# Tuning a nanobody against the thioesterase YigI

An arginine, flanked by glycine and serine in a short loop, is the landmark of this site on YigI, a medium/long-chain acyl-CoA thioesterase from an unclassified Planctomycetota bacterium. Beside the loop lie strands with small and hydrophobic side chains, bordered by more arginines.

Target sequence: MSPDPAPLSSFNQHLGFEVEDREDGTSLVRLPEGHNLRNELGVVHGGVAMALLDSAMGRTAVRSLEPGARAATVQFSVQFLAPAEGRLTASARVARAGRSIAFMEGECIRDDGVVVARAHGTWAVRRPESA

Starting nanobody: QVQLVESGGGLVQAGGSLRLSCAASGRISKEAEFGWFRQAPGKEREFVAVVQWSGGSTDYAHSVKGRFTISRDNAKNTVYLQMNSLKPEDTAVYYCAVLDFQSDDGLSVYWGQGTQVTVSS

Predicted starting complex, target first:
Amino acid sequence: MSPDPAPLSSFNQHLGFEVEDREDGTSLVRLPEGHNLRNELGVVHGGVAMALLDSAMGRTAVRSLEPGARAATVQFSVQFLAPAEGRLTASARVARAGRSIAFMEGECIRDDGVVVARAHGTWAVRRPESA
Amino acid sequence: QVQLVESGGGLVQAGGSLRLSCAASGRISKEAEFGWFRQAPGKEREFVAVVQWSGGSTDYAHSVKGRFTISRDNAKNTVYLQMNSLKPEDTAVYYCAVLDFQSDDGLSVYWGQGTQVTVSS
């Protein structure tokens, strides 16, 4: 078996995130309906959408690289566009990958199709040395 | 911990050149990458350039490729950004960053305080 991407972190597992690794090399990260991660106004905490996006972009970045390569978040920006409710799904894509940096984009979407947040950012990449 | 001090910013005419320096103090892993990011007023911080500390491999943002060159002096713990053919849209605060992969798959990011570059038309 080829090496799998890293499993969900204990933080993501604590939040109840679920992962779907797709055949095109991308990964979806979901907050299932019924989980109670709310701010003081009773809506899903904005930090949850950020965590979903970071996880989807990071997992997709790692899966886009050769075995043994590592990727980690340097920075990303998030725009919050709509209230988060119900089941949330974050998806990501590689906008561009260089030797030492990958640019990632992501969206967090409700089941009704509303985009609740968008993100883009930079991941540091460390590739194994060539033989 | 790592501390970073940028220098070399200033006011320059379009078409001109500037050279930024970033001096690091503290212990830097041989596996680290040094980078430059920039942030214009009202805009997001964006990647500019990076160099691998030990291997010397570089990457650039598309908007600066061919005009900017990142380089390093390992003996002085210093990274440089040579900026040529400057345009008004290059106006920003430029931040040095050290991207230090930990042995446990973590990344530590250290930021400098920033240095202002202003390109007049």

Numbering is sequential along each chain rather than by an antibody scheme, and every mutation is in the nanobody. All structures and binding effects here are computed estimates that experiments would still have to confirm.

## The target loop and neighboring strands

Compared with the starting design, Asp59Asn is computed to be strongly negative for binding. The original CDR2 aspartate rests against target Gly98 and Arg99 and hydrogen bonds to the backbone of Arg99 and Ser100. Asparagine has nearly the same shape but no charge, which suggests that the charge matters. The variant has no reliable pose to check this against.

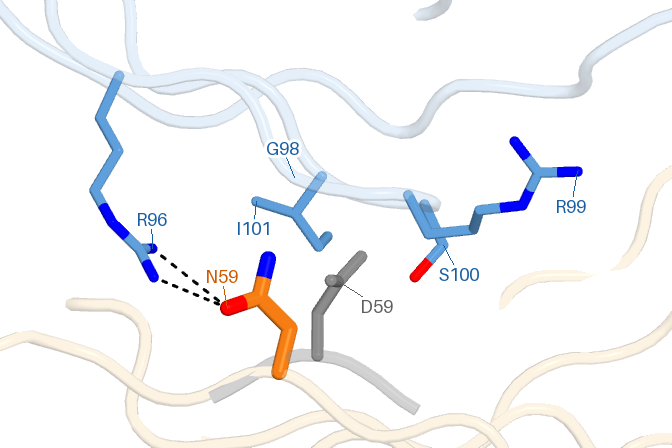
Asp59Asn near target Gly98, Arg99 and Ser100, with the old side chain gray, the new one orange and target residues blue. Only one of the repeated predictions is pictured each time, with dashes for its possible hydrogen bonds; the text follows the consensus of the predictions, so the two can differ.

Asp59Arg is probably far looser than the starting design. It replaces that same acid with a long, positive side chain next to target Arg99. Repulsion and lost backbone hydrogen bonds are plausible causes, though the placement is again uncertain.

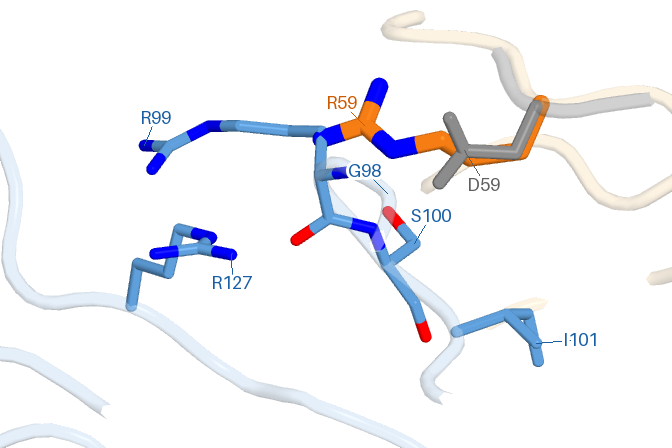
Asp59Arg laid onto the earlier design's pose, near target Arg99, Ser100 and Arg127.

When you put Leu107Thr into the binder, predicted affinity falls. The CDR3 leucine covers target Ala72 and Ala124, whereas threonine keeps Ala72 and hydrogen bonds to the backbone of Ala71. The nanobody shifts, gaining hydrogen bonds to target Arg99, Ser100 and Arg126, but its framework residues Phe37, Glu44 and Phe47 lose their packing on target Thr122, Ser77 and Phe103, respectively. The new bonds apparently cannot make up for the lost fit.

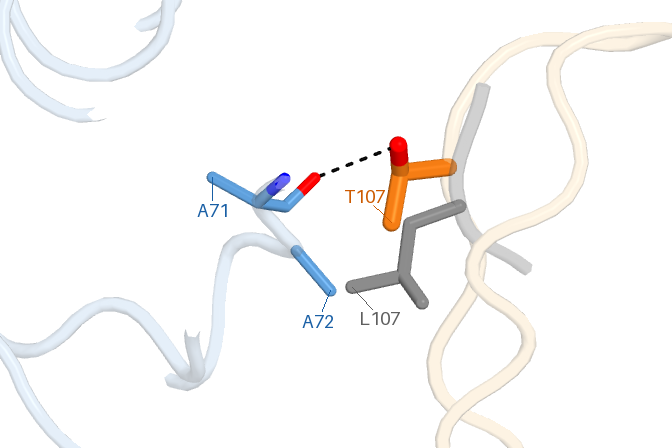
Leu107Thr beside target Ala71 and Ala72, with the old binder laid onto the new pose.

With Val50Phe, modelled binding is greatly diminished. The CDR2 valine sits against target Ile101, as does the binder's Phe47. A ring may be too large for that shared space, but no trustworthy pose emerges to show a clash.

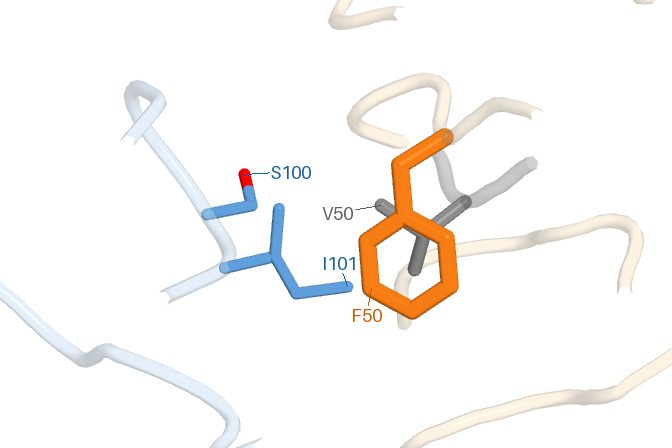
Val50Phe near target Ser100 and Ile101.

The Gln52Tyr variant is predicted to bind much worse. Glutamine in CDR2 hydrogen bonds to target Ser100, and a bulky, rigid tyrosine may be unable to put its hydroxyl in the same place. Its own contacts cannot be assigned with confidence.

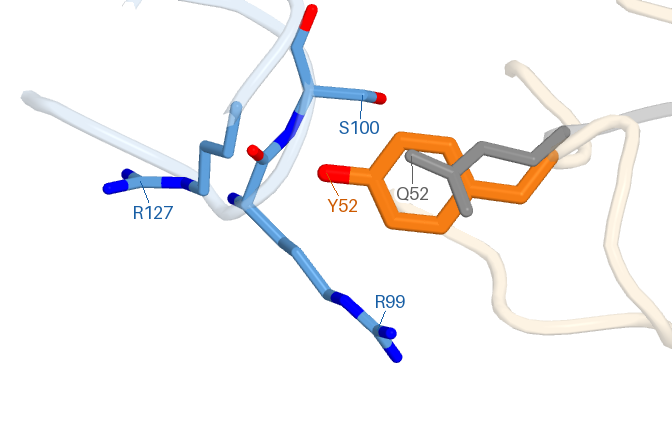
Gln52Tyr near target Arg99, Ser100 and Arg127.

Leu99Lys computes as strongly negative for binding against the starting design. This CDR3 leucine joins the binder's Phe37 and Trp111 around target Val74. The variant finds no convincing placement, perhaps because it is costly to bury a charge in such a nonpolar cluster.

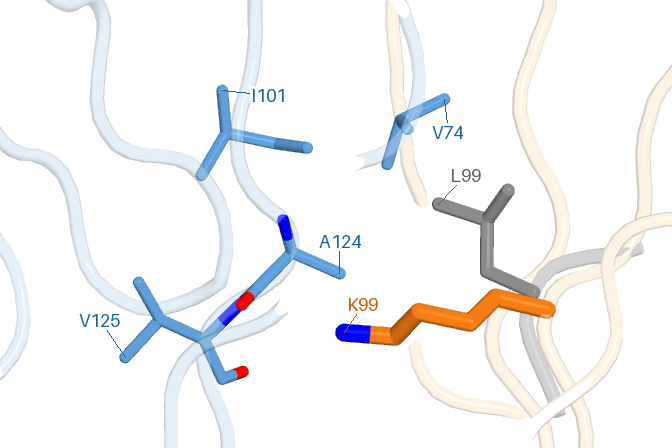
Leu99Lys laid onto the earlier design's pose, near target Val74, Ile101 and Ala124.

## CDR3 between the target's Arg70 and Arg126

Phe101Trp is probably tighter than the starting design. Phenylalanine lies against target Arg70, Ala124, Val125 and Arg126, and tryptophan keeps all of these while reaching Ala71 and Ala72. Small alanines leave room for a broad ring, and arginines pair well with aromatic faces. The wider coverage seems to outweigh a lost hydrogen bond from the binder's Gln102 backbone to target Arg70. This becomes the best design so far, and later variants carry Trp101.

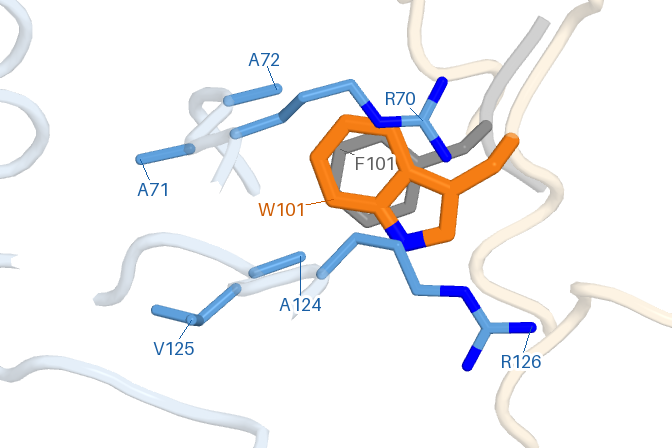
Phe101Trp among target Arg70, Ala71, Ala72, Ala124, Val125 and Arg126.

Put Asp104Pro into that design and expected affinity falls. Neither residue makes lasting contact with the target, but the binder's neighboring Asp105 loses its salt bridge to target Arg70. Proline restricts the backbone, so it may bend CDR3 away from the shape that supports this pairing.

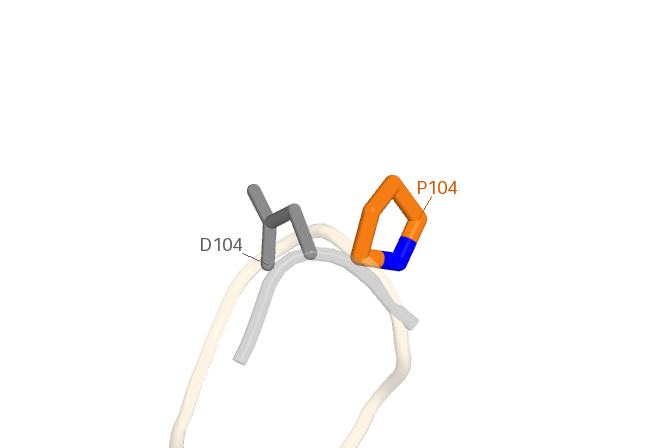
Asp104Pro, with no target residue close enough to be drawn.

## The target loop and alanine patch

For Asp59Val, predicted binding is diminished. Valine only grazes target Arg99, Ser100 and Ile101, and its side chain cannot make aspartate's hydrogen bonds to the loop backbone. The binder's Gln52 also lets go of target Ser100. Its Glu33 bonds to that serine instead, apparently an insufficient replacement.

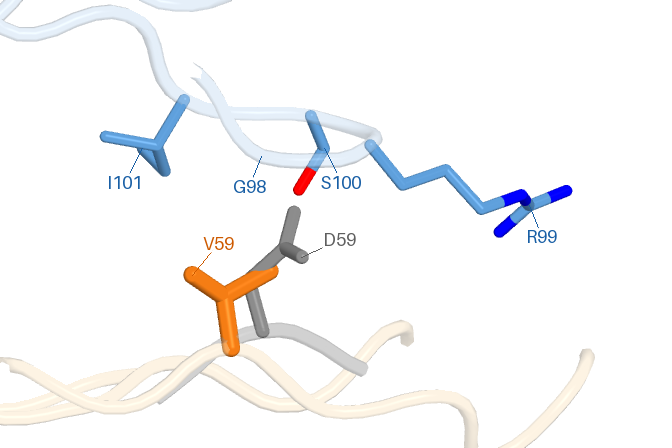
Asp59Val beside target Arg99, Ser100 and Ile101.

The Leu107Gly variant binds worse in the model. Leucine's cover over target Ala72 and Ala124 shrinks to a faint contact with Ala71 and Ala72. As with threonine, the nanobody shifts, gaining hydrogen bonds at the target loop while losing framework packing on target Ser77, Phe103 and Thr122. Bulk at position 107 therefore seems to help seat the whole binder.

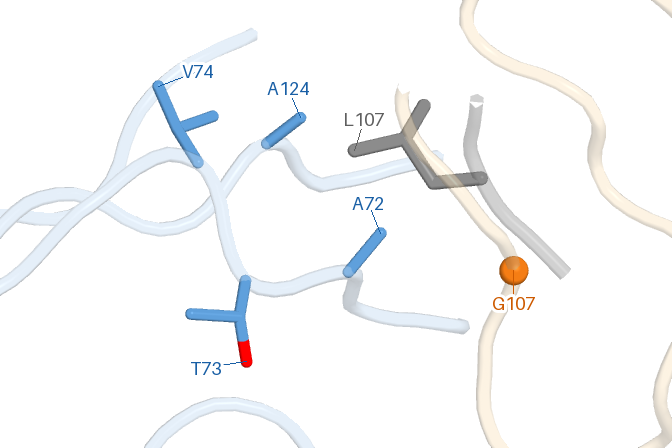
Leu107Gly near target Ala72, Val74 and Ala124.

## The arginine rim

Against the best design so far, Glu31Arg is computed to be negative for binding. The CDR1 glutamate leans on target Arg126, with which it formed a salt bridge in the starting design. Arginine still touches that residue but brings like charges together. Repulsion is the likely cost, even though the binder's Glu33 gains a hydrogen bond to target Ser100.

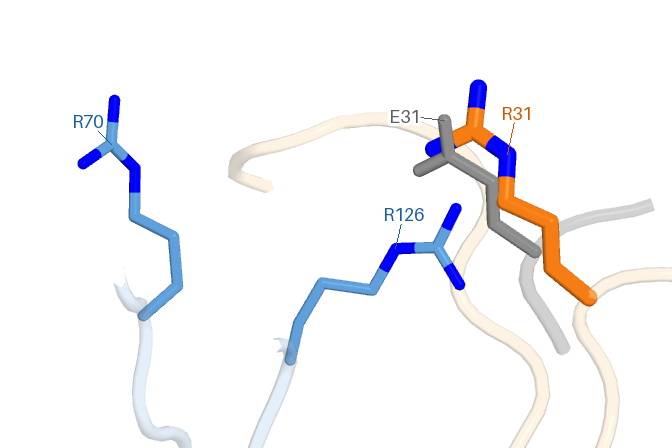
Glu31Arg near target Arg70 and Arg126.

Asp105Ile is probably looser than the best design so far. Aspartate lies against target Arg70 and forms a salt bridge with it, while isoleucine makes no persistent target contact. The bond from the binder's Glu33 to target Ser100 appears here too, but losing the charge pair seems to matter more.

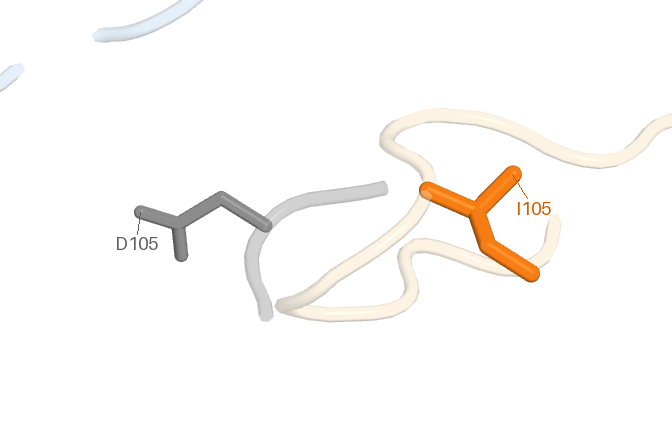
Asp105Ile with the old binder laid onto the new pose and no target residue close enough to be drawn.

## Around the target's Ser100 and Ala124

When Asp59Ser goes into the binder, predicted affinity drops sharply. Serine merely brushes target Arg99 and Ser100, without aspartate's hydrogen bonds to their backbone. The binder also loses Gln52's bond to target Ser100, Tyr60's backbone bond to target Arg96 and Leu107's packing on target Ala124. Position 59 appears to steady contacts well beyond its own.

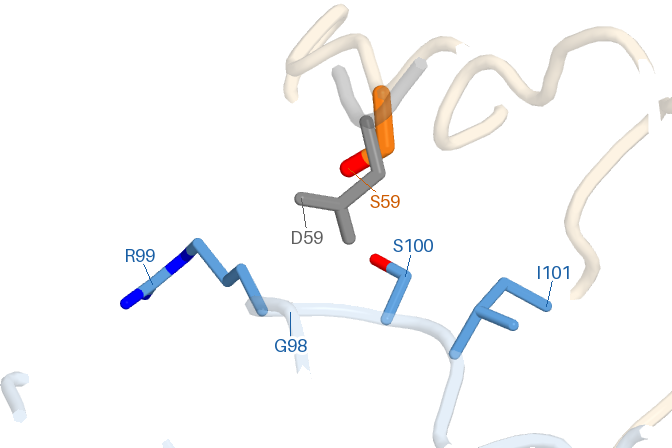
Asp59Ser beside target Gly98, Arg99 and Ser100.

With Asp59Ile, computed binding is diminished. Isoleucine fits against target Gly98, Ser100 and Ile101 but gives up the backbone hydrogen bonds. The binder's Glu33 takes over from Gln52 at target Ser100, and its Asp105 gains a salt bridge to target Arg126. Even with those additions, nonpolar contact seems a poor substitute for the acid.

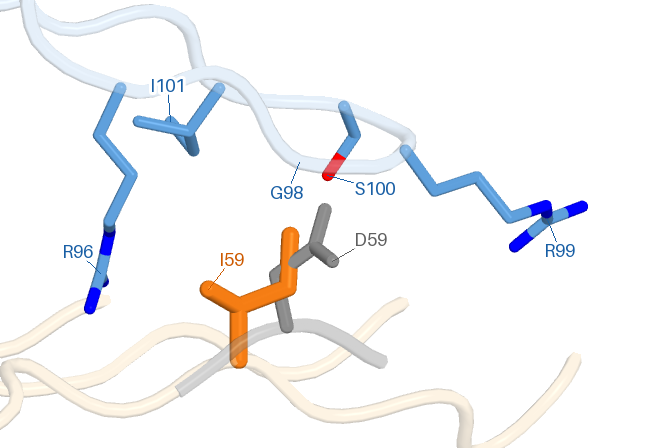
Asp59Ile beside target Gly98, Ser100 and Ile101.

The Leu107Tyr variant is expected to bind worse. Tyrosine covers target Ala72 and Ala124 just as leucine does, while the binder's Asp59 loses its hydrogen bond to the target's Ser100 backbone. The hydroxyl may sit poorly on this nonpolar patch, but the local contacts do not explain the outcome.

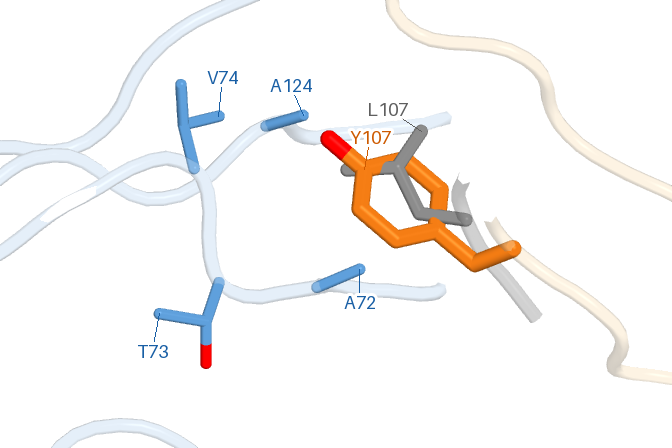
Leu107Tyr near target Ala72, Val74 and Ala124.

Asp59Glu computes as roughly flat for binding versus the best design so far. Glutamate keeps the hydrogen bonds to the backbone of target Arg99 and Ser100 and adds one to that of Ile101. Its packing moves from target Arg99 to Ile101, with Gly98 retained, and the binder's Glu33 replaces Gln52 at target Ser100. This is the only replacement tried here that holds its ground, suggesting that the loop's backbone NH groups favor a carboxylate. With no clear gain, Asp59 stays.

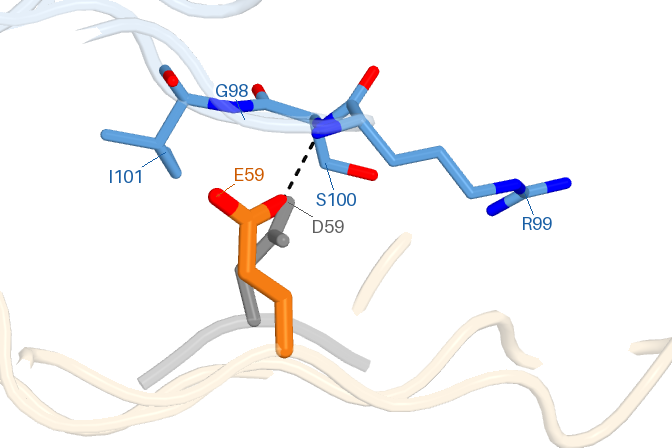
Asp59Glu beside target Gly98, Arg99, Ser100 and Ile101.

Leu107Phe is probably indistinguishable from the best design so far. Phenylalanine covers the same target Ala72 and Ala124 with no changes elsewhere. A ring evidently can fit, which points to the hydroxyl as tyrosine's likely problem. Leu107 is kept.

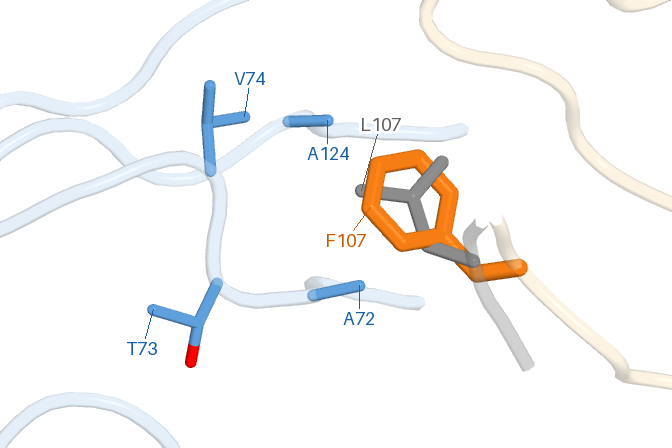
Leu107Phe near target Ala72, Val74 and Ala124.

When you put Glu33Ile into the binder, predicted affinity rises. The CDR1 glutamate only skims target Ser100, Ala124 and Val125, whereas isoleucine settles against Ser100. The binder's Asp105 also gains a salt bridge to target Arg126. That bridge appeared with Asp59Ile too, so it does not guarantee a gain, and swapping a poorly paired charge for a packing side chain may be the main benefit. The mutation is kept.

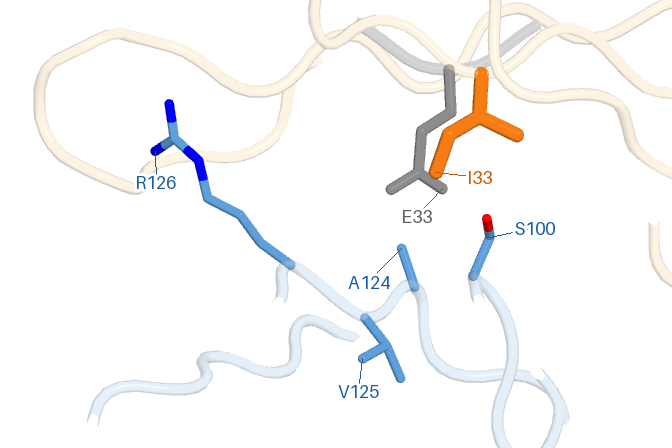
Glu33Ile near target Ser100, Ala124, Val125 and Arg126.

## The whole interface

The best design overall is Glu33Ile/Phe101Trp. It is predicted to bind far better than the starting nanobody, with moderate confidence in the modelled interface.

Final sequence: QVQLVESGGGLVQAGGSLRLSCAASGRISKEAIFGWFRQAPGKEREFVAVVQWSGGSTDYAHSVKGRFTISRDNAKNTVYLQMNSLKPEDTAVYYCAVLDWQSDDGLSVYWGQGTQVTVSS

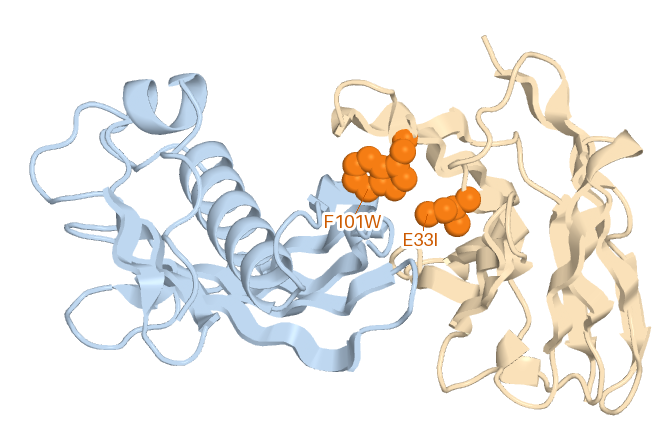
The final complex, with the target pale blue, the binder pale orange and the Glu33Ile/Phe101Trp side chains as orange spheres.

At the target's Gly98–Ser100 loop, the predictions favor an acid at binder position 59, either aspartate or glutamate, that can hydrogen bond to the backbone. Nearby, they prefer glutamine to tyrosine at 52, and isoleucine to glutamate at 33.

Across the strands, they favor nonpolar side chains sized to the space. In the binder, that means Val50 against target Ile101, Leu99 against target Val74, and leucine or phenylalanine at 107 over target Ala72 and Ala124. A broad Trp101 suits the surface between target Arg70 and Arg126, with the binder's Glu31 and Asp105 supplying opposite charges. Framework residues Phe37, Glu44, Phe47, Tyr60 and Trp111 complete the modelled interface, though none was varied.

The predictions argue against neutralizing or reversing the acids at binder positions 31, 59 and 105, and against a ring at 50, lysine at 99, proline at 104, or a small or hydroxyl-bearing side chain at 107. They also give little reward for extra hydrogen bonds that come at the expense of packing across the strands.